The starting design is a 120-residue nanobody that sits against a largely helical face of its target, a DUF2249 domain-containing protein from Pseudomonadota.

Target sequence: MKSDLTLDVCGLEPPEPLERVLEALSHLQQDQRLRMLIDREPRPLYRILVANDYLYSVDARPDYLYEITIWHKT

Starting nanobody: QVQLVESGGGLVQAGGSLRLSCAASGSIRSILLMGWYRQAPGKQREVVATSFGDDYIYYADSVKGRFTISRDNDKNTVDLQMNNLKPEDTADYYCRAIVALSRGHISDYWGQGTQVTVSS

Predicted complex (target, then binder):
């Protein structure tokens, strides 16, 4: 059982948050989840995830925070 | 694997123009991000322009209005049109591509760089 990968990109300016999440996905193992903390909703990311067989969940938190959890569809 | 090859660098006078091109070779299912980065001697590498997904484009403030990124998904190329060049644009310019090799298989690639020198 593998632990989750965590990625905190709060406070980073575009395009860095999107660069960092894609790089993290390139290392994400089949049985891992990526938990990303970001201070704005990364709407451009969602289409890419679905098109490439990733699933995700969004947990909107107080103070403009989002926790996006990403994992392989199968 | 995938290789990125940059071209179009060189020496140009201030106020001039150059067009950089980067071609990704190899088996690629889709391009998720392509972009241009630069590094001047003694400085950290910085983003110049990126194309993310289908429609999202970012430019560094220092090049906005002067540089234009364009991408051709059929040829797997990304170009950077650089107008009104200034001496401070002098740097090695690097292409980057983050691609899907297959569904669920993402990889990050860098080119070897092309030198741009802008003389006053």
């Amino acid at each position: 059982m593998k632990s989750d990968l965590t990625l905190d990109v709060c406070g980073l300016e575009p395009p860095e948050p999107l660069e960092r999440v894609l790089e993290a996905l390139s290392h994400l193992q089949q049985d891992q989840r990526l938990r990303m903390l970001i201070d704005r909703e990364p709407r451009p990311l969602y289409r890419i995830l679905v098109a490439n067989d990733y699933l995700y969940s969004v947990d909107a938190r107080p103070d403009y925070l989002y926790e996006i959890t990403i994992w392989h569809k199968t | 694997q995938v290789q990125l090859v940059e071209s179009g660098g060189g020496l140009v006078q201030a106020g001039g123009s150059l067009r950089l091109s980067c071609a990704a070779s190899g088996s690629i299912r889709s391009i998720l991000l392509m972009g241009w980065y630069r590094q001047a001697p003694g400085k950290q590498r910085e983003v110049v322009a990126t194309s993310f997904g289908d429609d999202y484009i970012y430019y560094a403030d220092s090049v906005k209005g002067r540089f234009t990124i364009s991408r051709d998904n059929d040829k797997n190329t990304v170009d950077l049109q650089m107008n009104n060049l200034k001496p401070e644009d002098t740097a090695d310019y690097y292409c980057r591509a983050i691609v899907a090799l297959s569904r669920g298989h993402i990889s990050d690639y860098w080119g070897q760089g092309t030198q741009v020198t802008v003389s006053s």

Every structure and binding outcome here is computed, and none is measured. Numbering runs sequentially along each chain, without an antibody scheme, and residues are the binder's unless marked as the target's.

L32 and L33 of CDR1, F52 of CDR2 and I98 of CDR3 gather around target L22. Nearby, framework Y37 and CDR3's R96 make polar contacts with target E19. On one flank, V47, Y56 and Y58 cover target prolines P14, P15 and P44. On the other, CDR3 reaches target N52, D53 and Y54. This design is the current lead until a variant improves on it.

## Variant 1: S107->H

S107 in CDR3 only grazes target S26. Is S107->H a gain-of-affinity substitution?

No, predicted affinity is about the same, and the lead keeps serine. Histidine also just brushes target S26. A few contacts shift elsewhere, but this position seems too peripheral to contribute much.

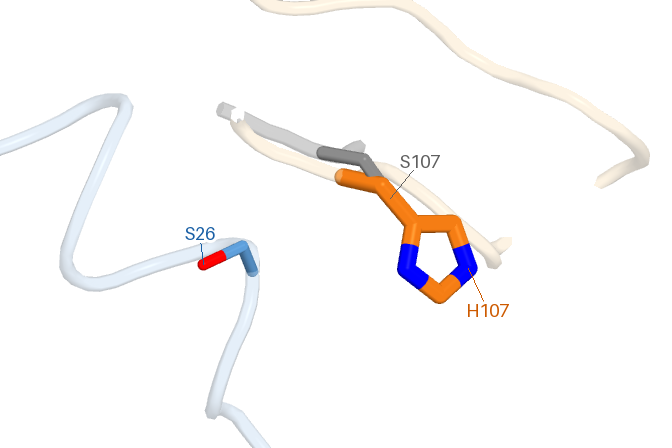
S107->H beside target S26, with the old side chain in gray, the new one in orange and target residues in blue. Here and below, any dashes link polar atoms that lie close in one sampled model; the description keeps to bonds found in a majority of the models.

## Variant 2: R96->L

R96 forms a salt bridge with target E19. Is R96->L an upgrade?

No, it is a large predicted downgrade and is dropped. Leucine hardly reaches target E19. The likely cost is leaving an interfacial carboxylate without its positive partner.

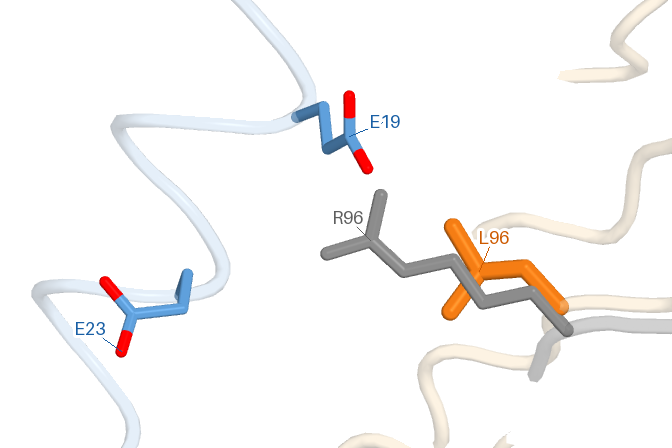
R96->L with target E19 and E23.

## Variant 3: F52->W + R96->N + I106->R + D108->R

F52 lies against target L18, L22, P44, L45 and I48. In CDR3, R96 pairs with target E19, I106 covers target L25, S26 and Y54, and D108 sits near the like-charged target E23. Should I prioritize this combination when choosing binders to make?

No, deprioritize it; predicted binding falls steeply. No reliable pose emerges, so new contacts cannot be read. Crowding at 52, a lost salt bridge and a charge on a hydrophobic patch are all possible causes.

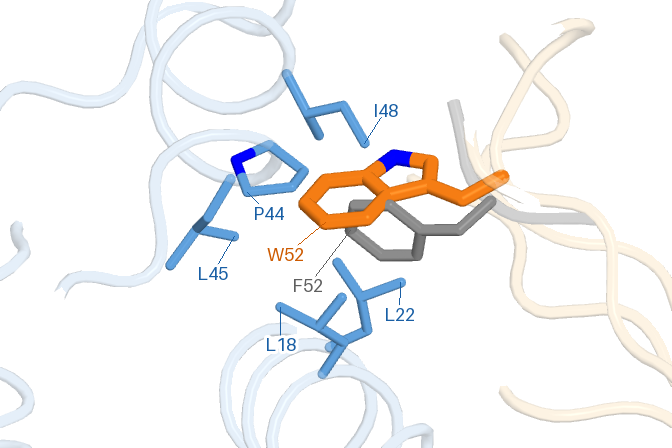
F52->W laid onto the earlier design's pose, with target L18, L22, P44, L45 and I48.

## Variant 4: L32->H + F52->I + D54->E + G104->L

L32 touches target L22 and I48, F52 fills the hydrophobic center, and CDR2's D54 pairs with target R47. The backbone of G104 in CDR3 hydrogen-bonds to target N52 and Y54. What is your best estimate: do these changes strengthen, weaken or preserve binding?

They weaken it greatly, by this estimate, and are discarded. H32 hydrogen-bonds to target N52 and E54 keeps the salt bridge, but I52 retains only target L18, and L104 loses the backbone bonds. R96 switches from target E19 to E23. Reduced packing around target L22 probably contributes, though no change is isolated.

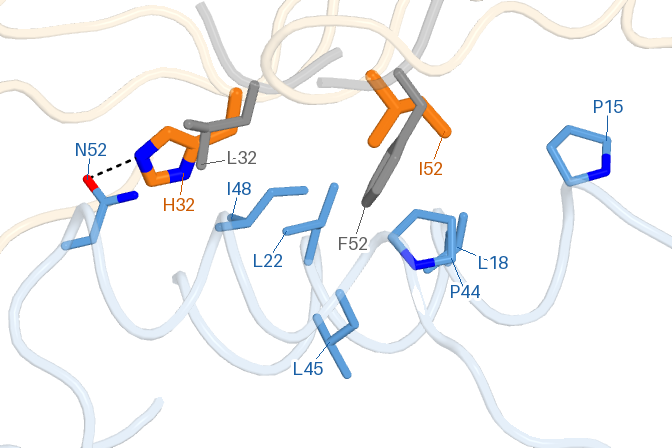
F52->I + L32->H with target L18, L22, I48 and N52.

## Variant 5: T50->Y + D54->W + Y58->L + D108->K

In CDR2, T50 skims target P15 and E19, D54 pairs with target R47, and Y58 rests on target P14 and P15. D108 faces target E23. May I ask whether these changes are bad news for binding?

Yes, the prediction is very bad news, and the lead stands. Y50 meets target P15 and K108 forms a salt bridge with target E23, but W54 finds no stable partner and L58 scarcely reaches the prolines. Those losses plausibly outweigh the gains.

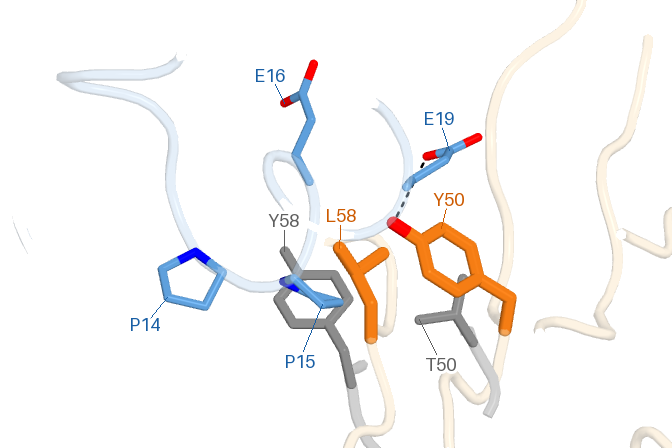
Y58->L + T50->Y with target P14, P15, E16 and E19.

## Variant 6: L33->I

L33 leans on target L22. Is L33->I a gain-of-affinity substitution?

No, it sharply reduces predicted affinity, so leucine stays. I33 touches target E19 and L22, but F52 loses target L22 and L45, and Y56 loses target L18. Isoleucine branches next to the backbone, which may disturb the surrounding packing.

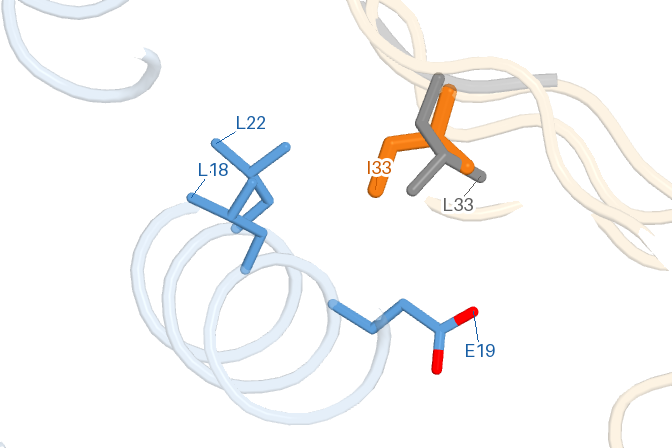
L33->I with target L18, E19 and L22.

## Variant 7: G104->H

G104 uses its backbone to hydrogen-bond with target N52 and Y54. Is G104->H an upgrade?

Yes, it is a predicted upgrade and becomes the current lead. H104 lies against target Q30 and H72, hydrogen-bonding to the latter. CDR1 also adjusts: R29 trades its hydrogen bonds for a salt bridge with target D53, while S30 and L32 engage target N52. A ring that can both pack and hydrogen-bond seems to suit this polar edge, even at the price of the old backbone bonds.

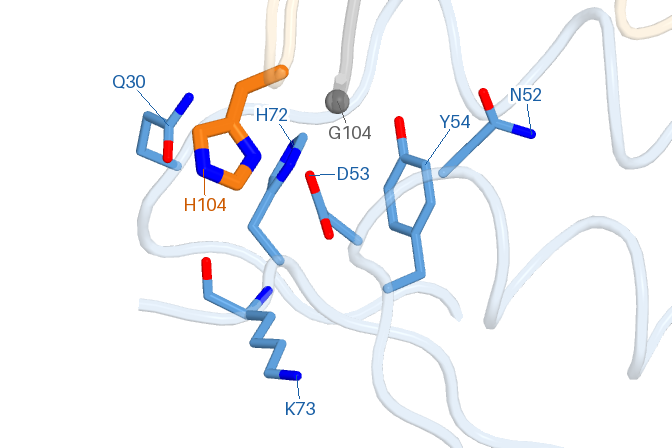
G104->H with target Q30, N52, Y54 and H72.

## Variant 8: Y58->H

Y58 covers target P14 and P15 and now hydrogen-bonds to the backbone of target P14. Should I prioritize Y58->H?

There is no particular reason to; predicted binding is essentially unchanged, and tyrosine stays. Histidine reproduces these contacts, suggesting that either flat, polar ring suits the prolines.

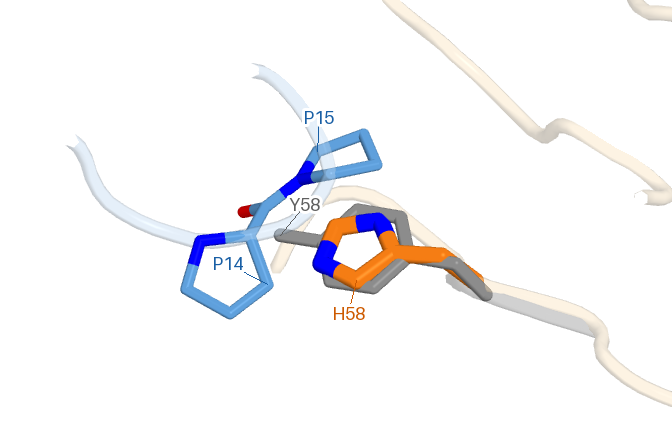
Y58->H with target P14 and P15.

## Variant 9: I106->A

In the current lead, I106 touches target S26 and Y54. Would you estimate that I106->A strengthens, weakens or preserves binding?

It roughly preserves binding, by this estimate, and the lead is unchanged. Alanine keeps target S26 but loses target Y54, and Y58 and H104 each lose a hydrogen bond. The bulk of I106 appears dispensable.

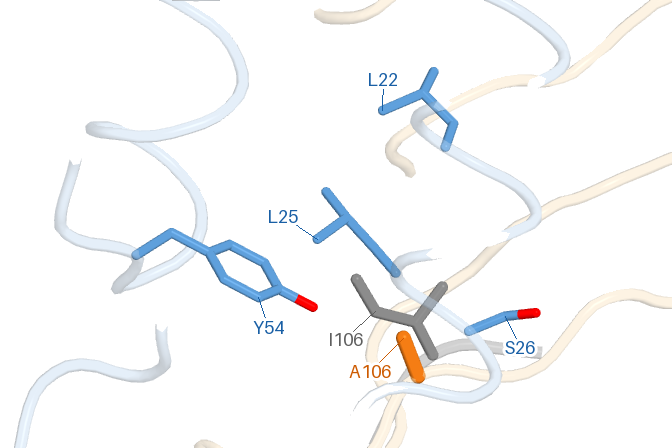
I106->A with target L25, S26 and Y54.

## Variant 10: L32->I

L32 nestles against target L22, I48 and N52. Is L32->I bad news for binding?

Yes, predicted binding suffers badly, and the change is dropped. Isoleucine touches the same three residues, so the contacts do not explain the loss. Its different branching might strain CDR1.

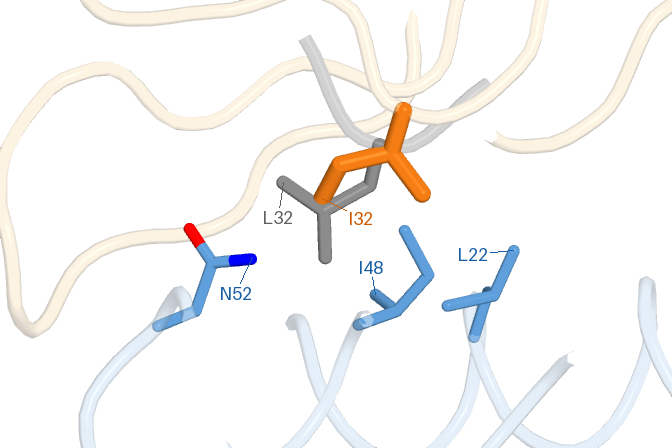
L32->I with target L22, I48 and N52.

## Variant 11: F52->L

F52 now spans target P15, L18, E19 and L22. Is F52->L a gain-of-affinity substitution?

No, it reduces predicted affinity, so phenylalanine stays. Leucine reaches only target L18. Hydrophobicity alone seems insufficient where a broad ring can bridge several residues.

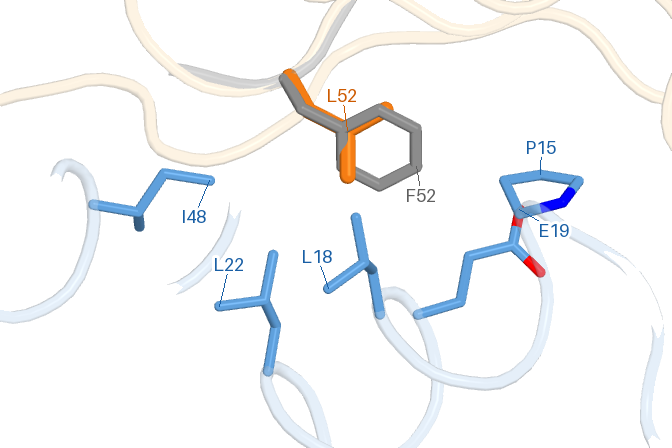
F52->L with target P15, L18, E19 and L22.

## Variant 12: I98->S

I98 presses against target L22. Is I98->S an upgrade?

No, it is a steep predicted downgrade and is set aside. Serine makes only glancing contact with target L22. A small polar side chain is probably a poor cover for that leucine.

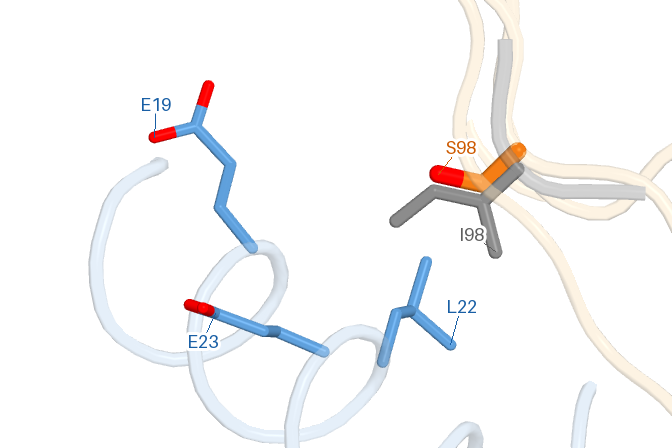
I98->S with target E19, L22 and E23.

## Variant 13: D108->L

D108 holds its negative charge close to target E23. Should I prioritize D108->L?

No, deprioritize it; predicted binding falls. Leucine removes the like-charge pairing and contacts target E23, while CDR1 reverts to its starting contacts, losing the salt bridge between R29 and target D53. That shift may be the cost, or leucine may simply be ill-suited to a charged surface.

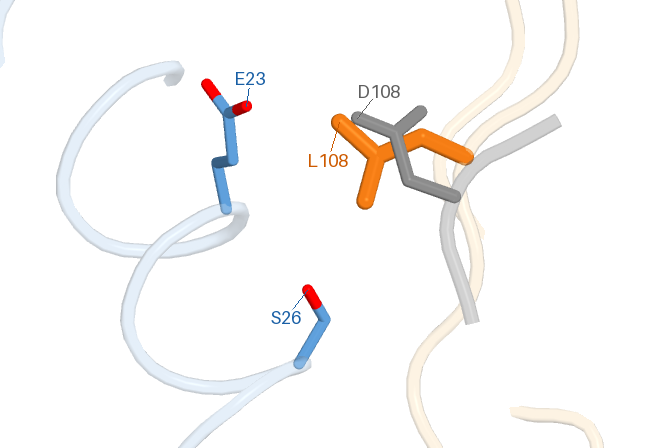
D108->L with target E23 and S26.

## Variant 14: I98->A

I98 belongs to the cluster around target L22. By your best estimate, does I98->A strengthen, weaken or preserve binding?

It greatly weakens predicted binding, and isoleucine stays. Alanine makes no lasting contact with the target. Together with serine, it points to lost nonpolar bulk as the likely problem, more than added polarity.

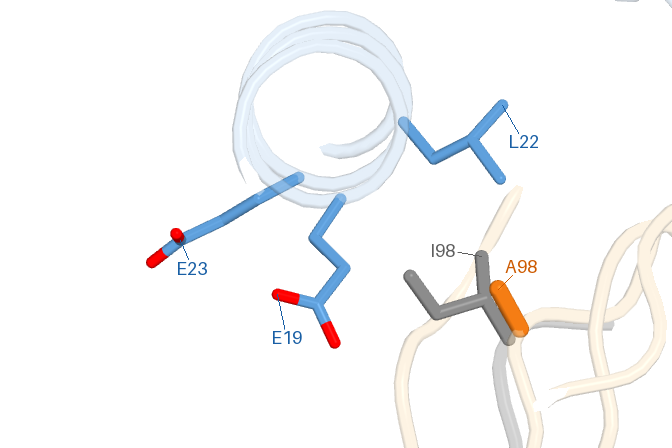
I98->A with target E19, L22 and E23.

## Variant 15: I98->M

I98 meets target L22 with a branched side chain. If you don't mind my asking, is I98->M bad news?

No, the prediction is neither good nor bad, and the lead stands. Methionine keeps target L22 and also reaches target E23. This position seems to need sufficient hydrophobic reach, with some freedom of shape.

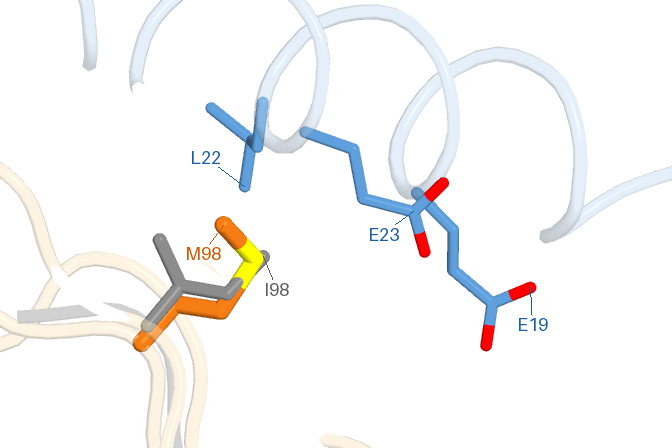
I98->M with target E19, L22 and E23.

## Variant 16: L33->N + F52->Y + R103->F + S107->N

L33 and F52 both contact target E19 and L22, with F52 extending to target P15 and L18. R103 in CDR3 pairs with target D53 and hydrogen-bonds to the backbone of target T74, while S107 grazes target S26. Is this a gain-of-affinity combination?

No, predicted affinity drops severely, and the variant is discarded. Its pose is too uncertain to assign contacts. Added polarity in the hydrophobic center and a lost charge pair are plausible causes that cannot be separated.

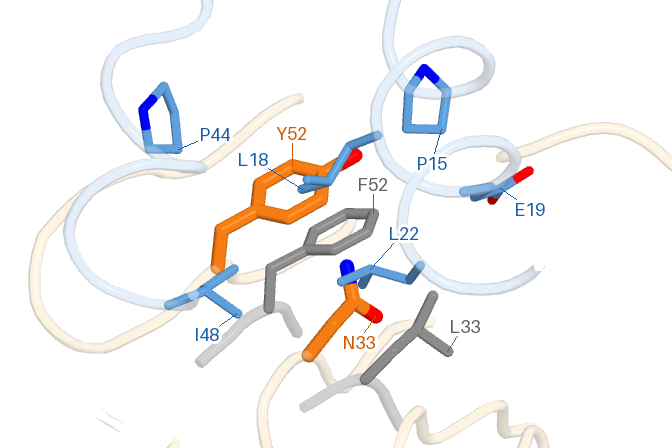
F52->Y + L33->N with target P15, L18, E19 and L22.

## Variant 17: L33->M + A100->K + I106->A + S107->G

L33 touches target E19 and L22, and I106 touches target S26 and Y54. Also in CDR3, A100 skims target N52 and S107 skims target S26. Is this set an upgrade?

Yes, it is a predicted upgrade, and all four changes join H104 in the current lead. K100 rests against target Y54 and hydrogen-bonds to it. M33 keeps target L22, A106 keeps target S26, and G107 remains peripheral. L32 loses target I48, and the hydrogen bonds from Y58 to target P14 and from H104 to target H72 disappear.

Lysine's long chain and polar tip may take over target Y54 from I106. Since I106->A alone is about neutral, the gain probably involves the other changes, but none can be credited individually.

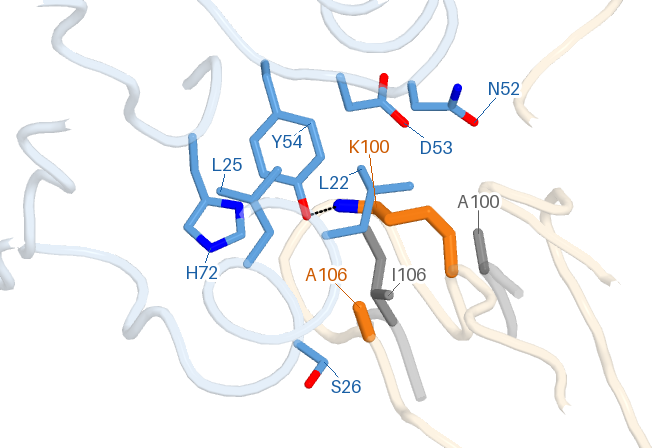
I106->A + A100->K with target S26, N52 and Y54.

## Variant 18: R29->G + F52->L + R103->Q + H104->N

R29 forms a salt bridge with target D53, which R103 also touches. F52 spans target P15, L18, E19 and L22, and H104 contacts target Q30, H72 and the backbone of target K73. Should I prioritize this variant?

No, deprioritize it; predicted binding falls a long way. G29 loses contact, L52 keeps only target L18, and N104 keeps only target Q30. Q103 gains a hydrogen bond to the backbone of target K73, but M33 loses target L22 and K100 loses its hydrogen bond. F52->L is harmful alone in the earlier lead, and the other losses probably add to it.

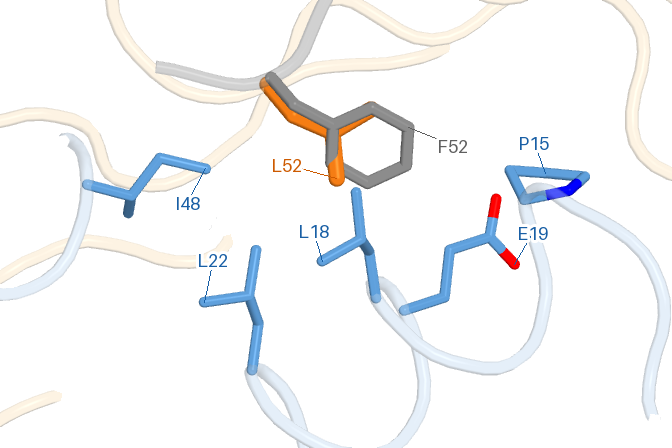
F52->L with target P15, L18, E19 and L22.

## What the target wants

The best design is variant 17, which carries L33->M + A100->K + G104->H + I106->A + S107->G and is predicted to bind far better than the start.

Its sequence: QVQLVESGGGLVQAGGSLRLSCAASGSIRSILMMGWYRQAPGKQREVVATSFGDDYIYYADSVKGRFTISRDNDKNTVDLQMNNLKPEDTADYYCRAIVKLSRHHAGDYWGQGTQVTVSS

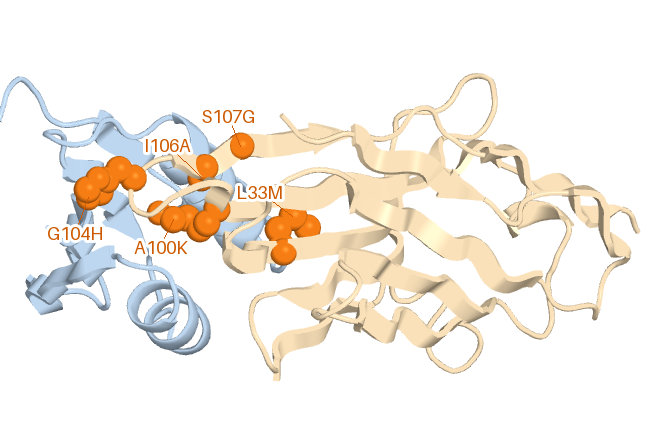
The whole final complex, with the target in pale blue, the binder in pale orange and the side chains that differ from the start as orange spheres.

The predictions favor a closely fitted hydrophobic center around target L18 and L22: leucine at 32, leucine or methionine at 33, phenylalanine at 52, and isoleucine or methionine at 98. Beside it, Y56 and a ring at 58, either tyrosine or histidine, cover the target's prolines.

Around that center, they favor polar side chains that also pack. Histidine at 104 suits target Q30 and H72, and lysine at 100, tested only in combination, suits target Y54. Small residues suffice at 106 and 107. In the final model, Y37 hydrogen-bonds to target E19, R29 pairs with target D53, and D55 takes over from D54 in pairing with target R47. Arginine at 96 is strongly preferred to leucine in the starting design, although its salt bridge is not among the final contacts.

The predictions argue against shrinking 52 or 98, placing isoleucine at 32 or 33, and replacing D108 with leucine. On this target, even a conservative swap or the removal of an apparent repulsion can lower predicted binding.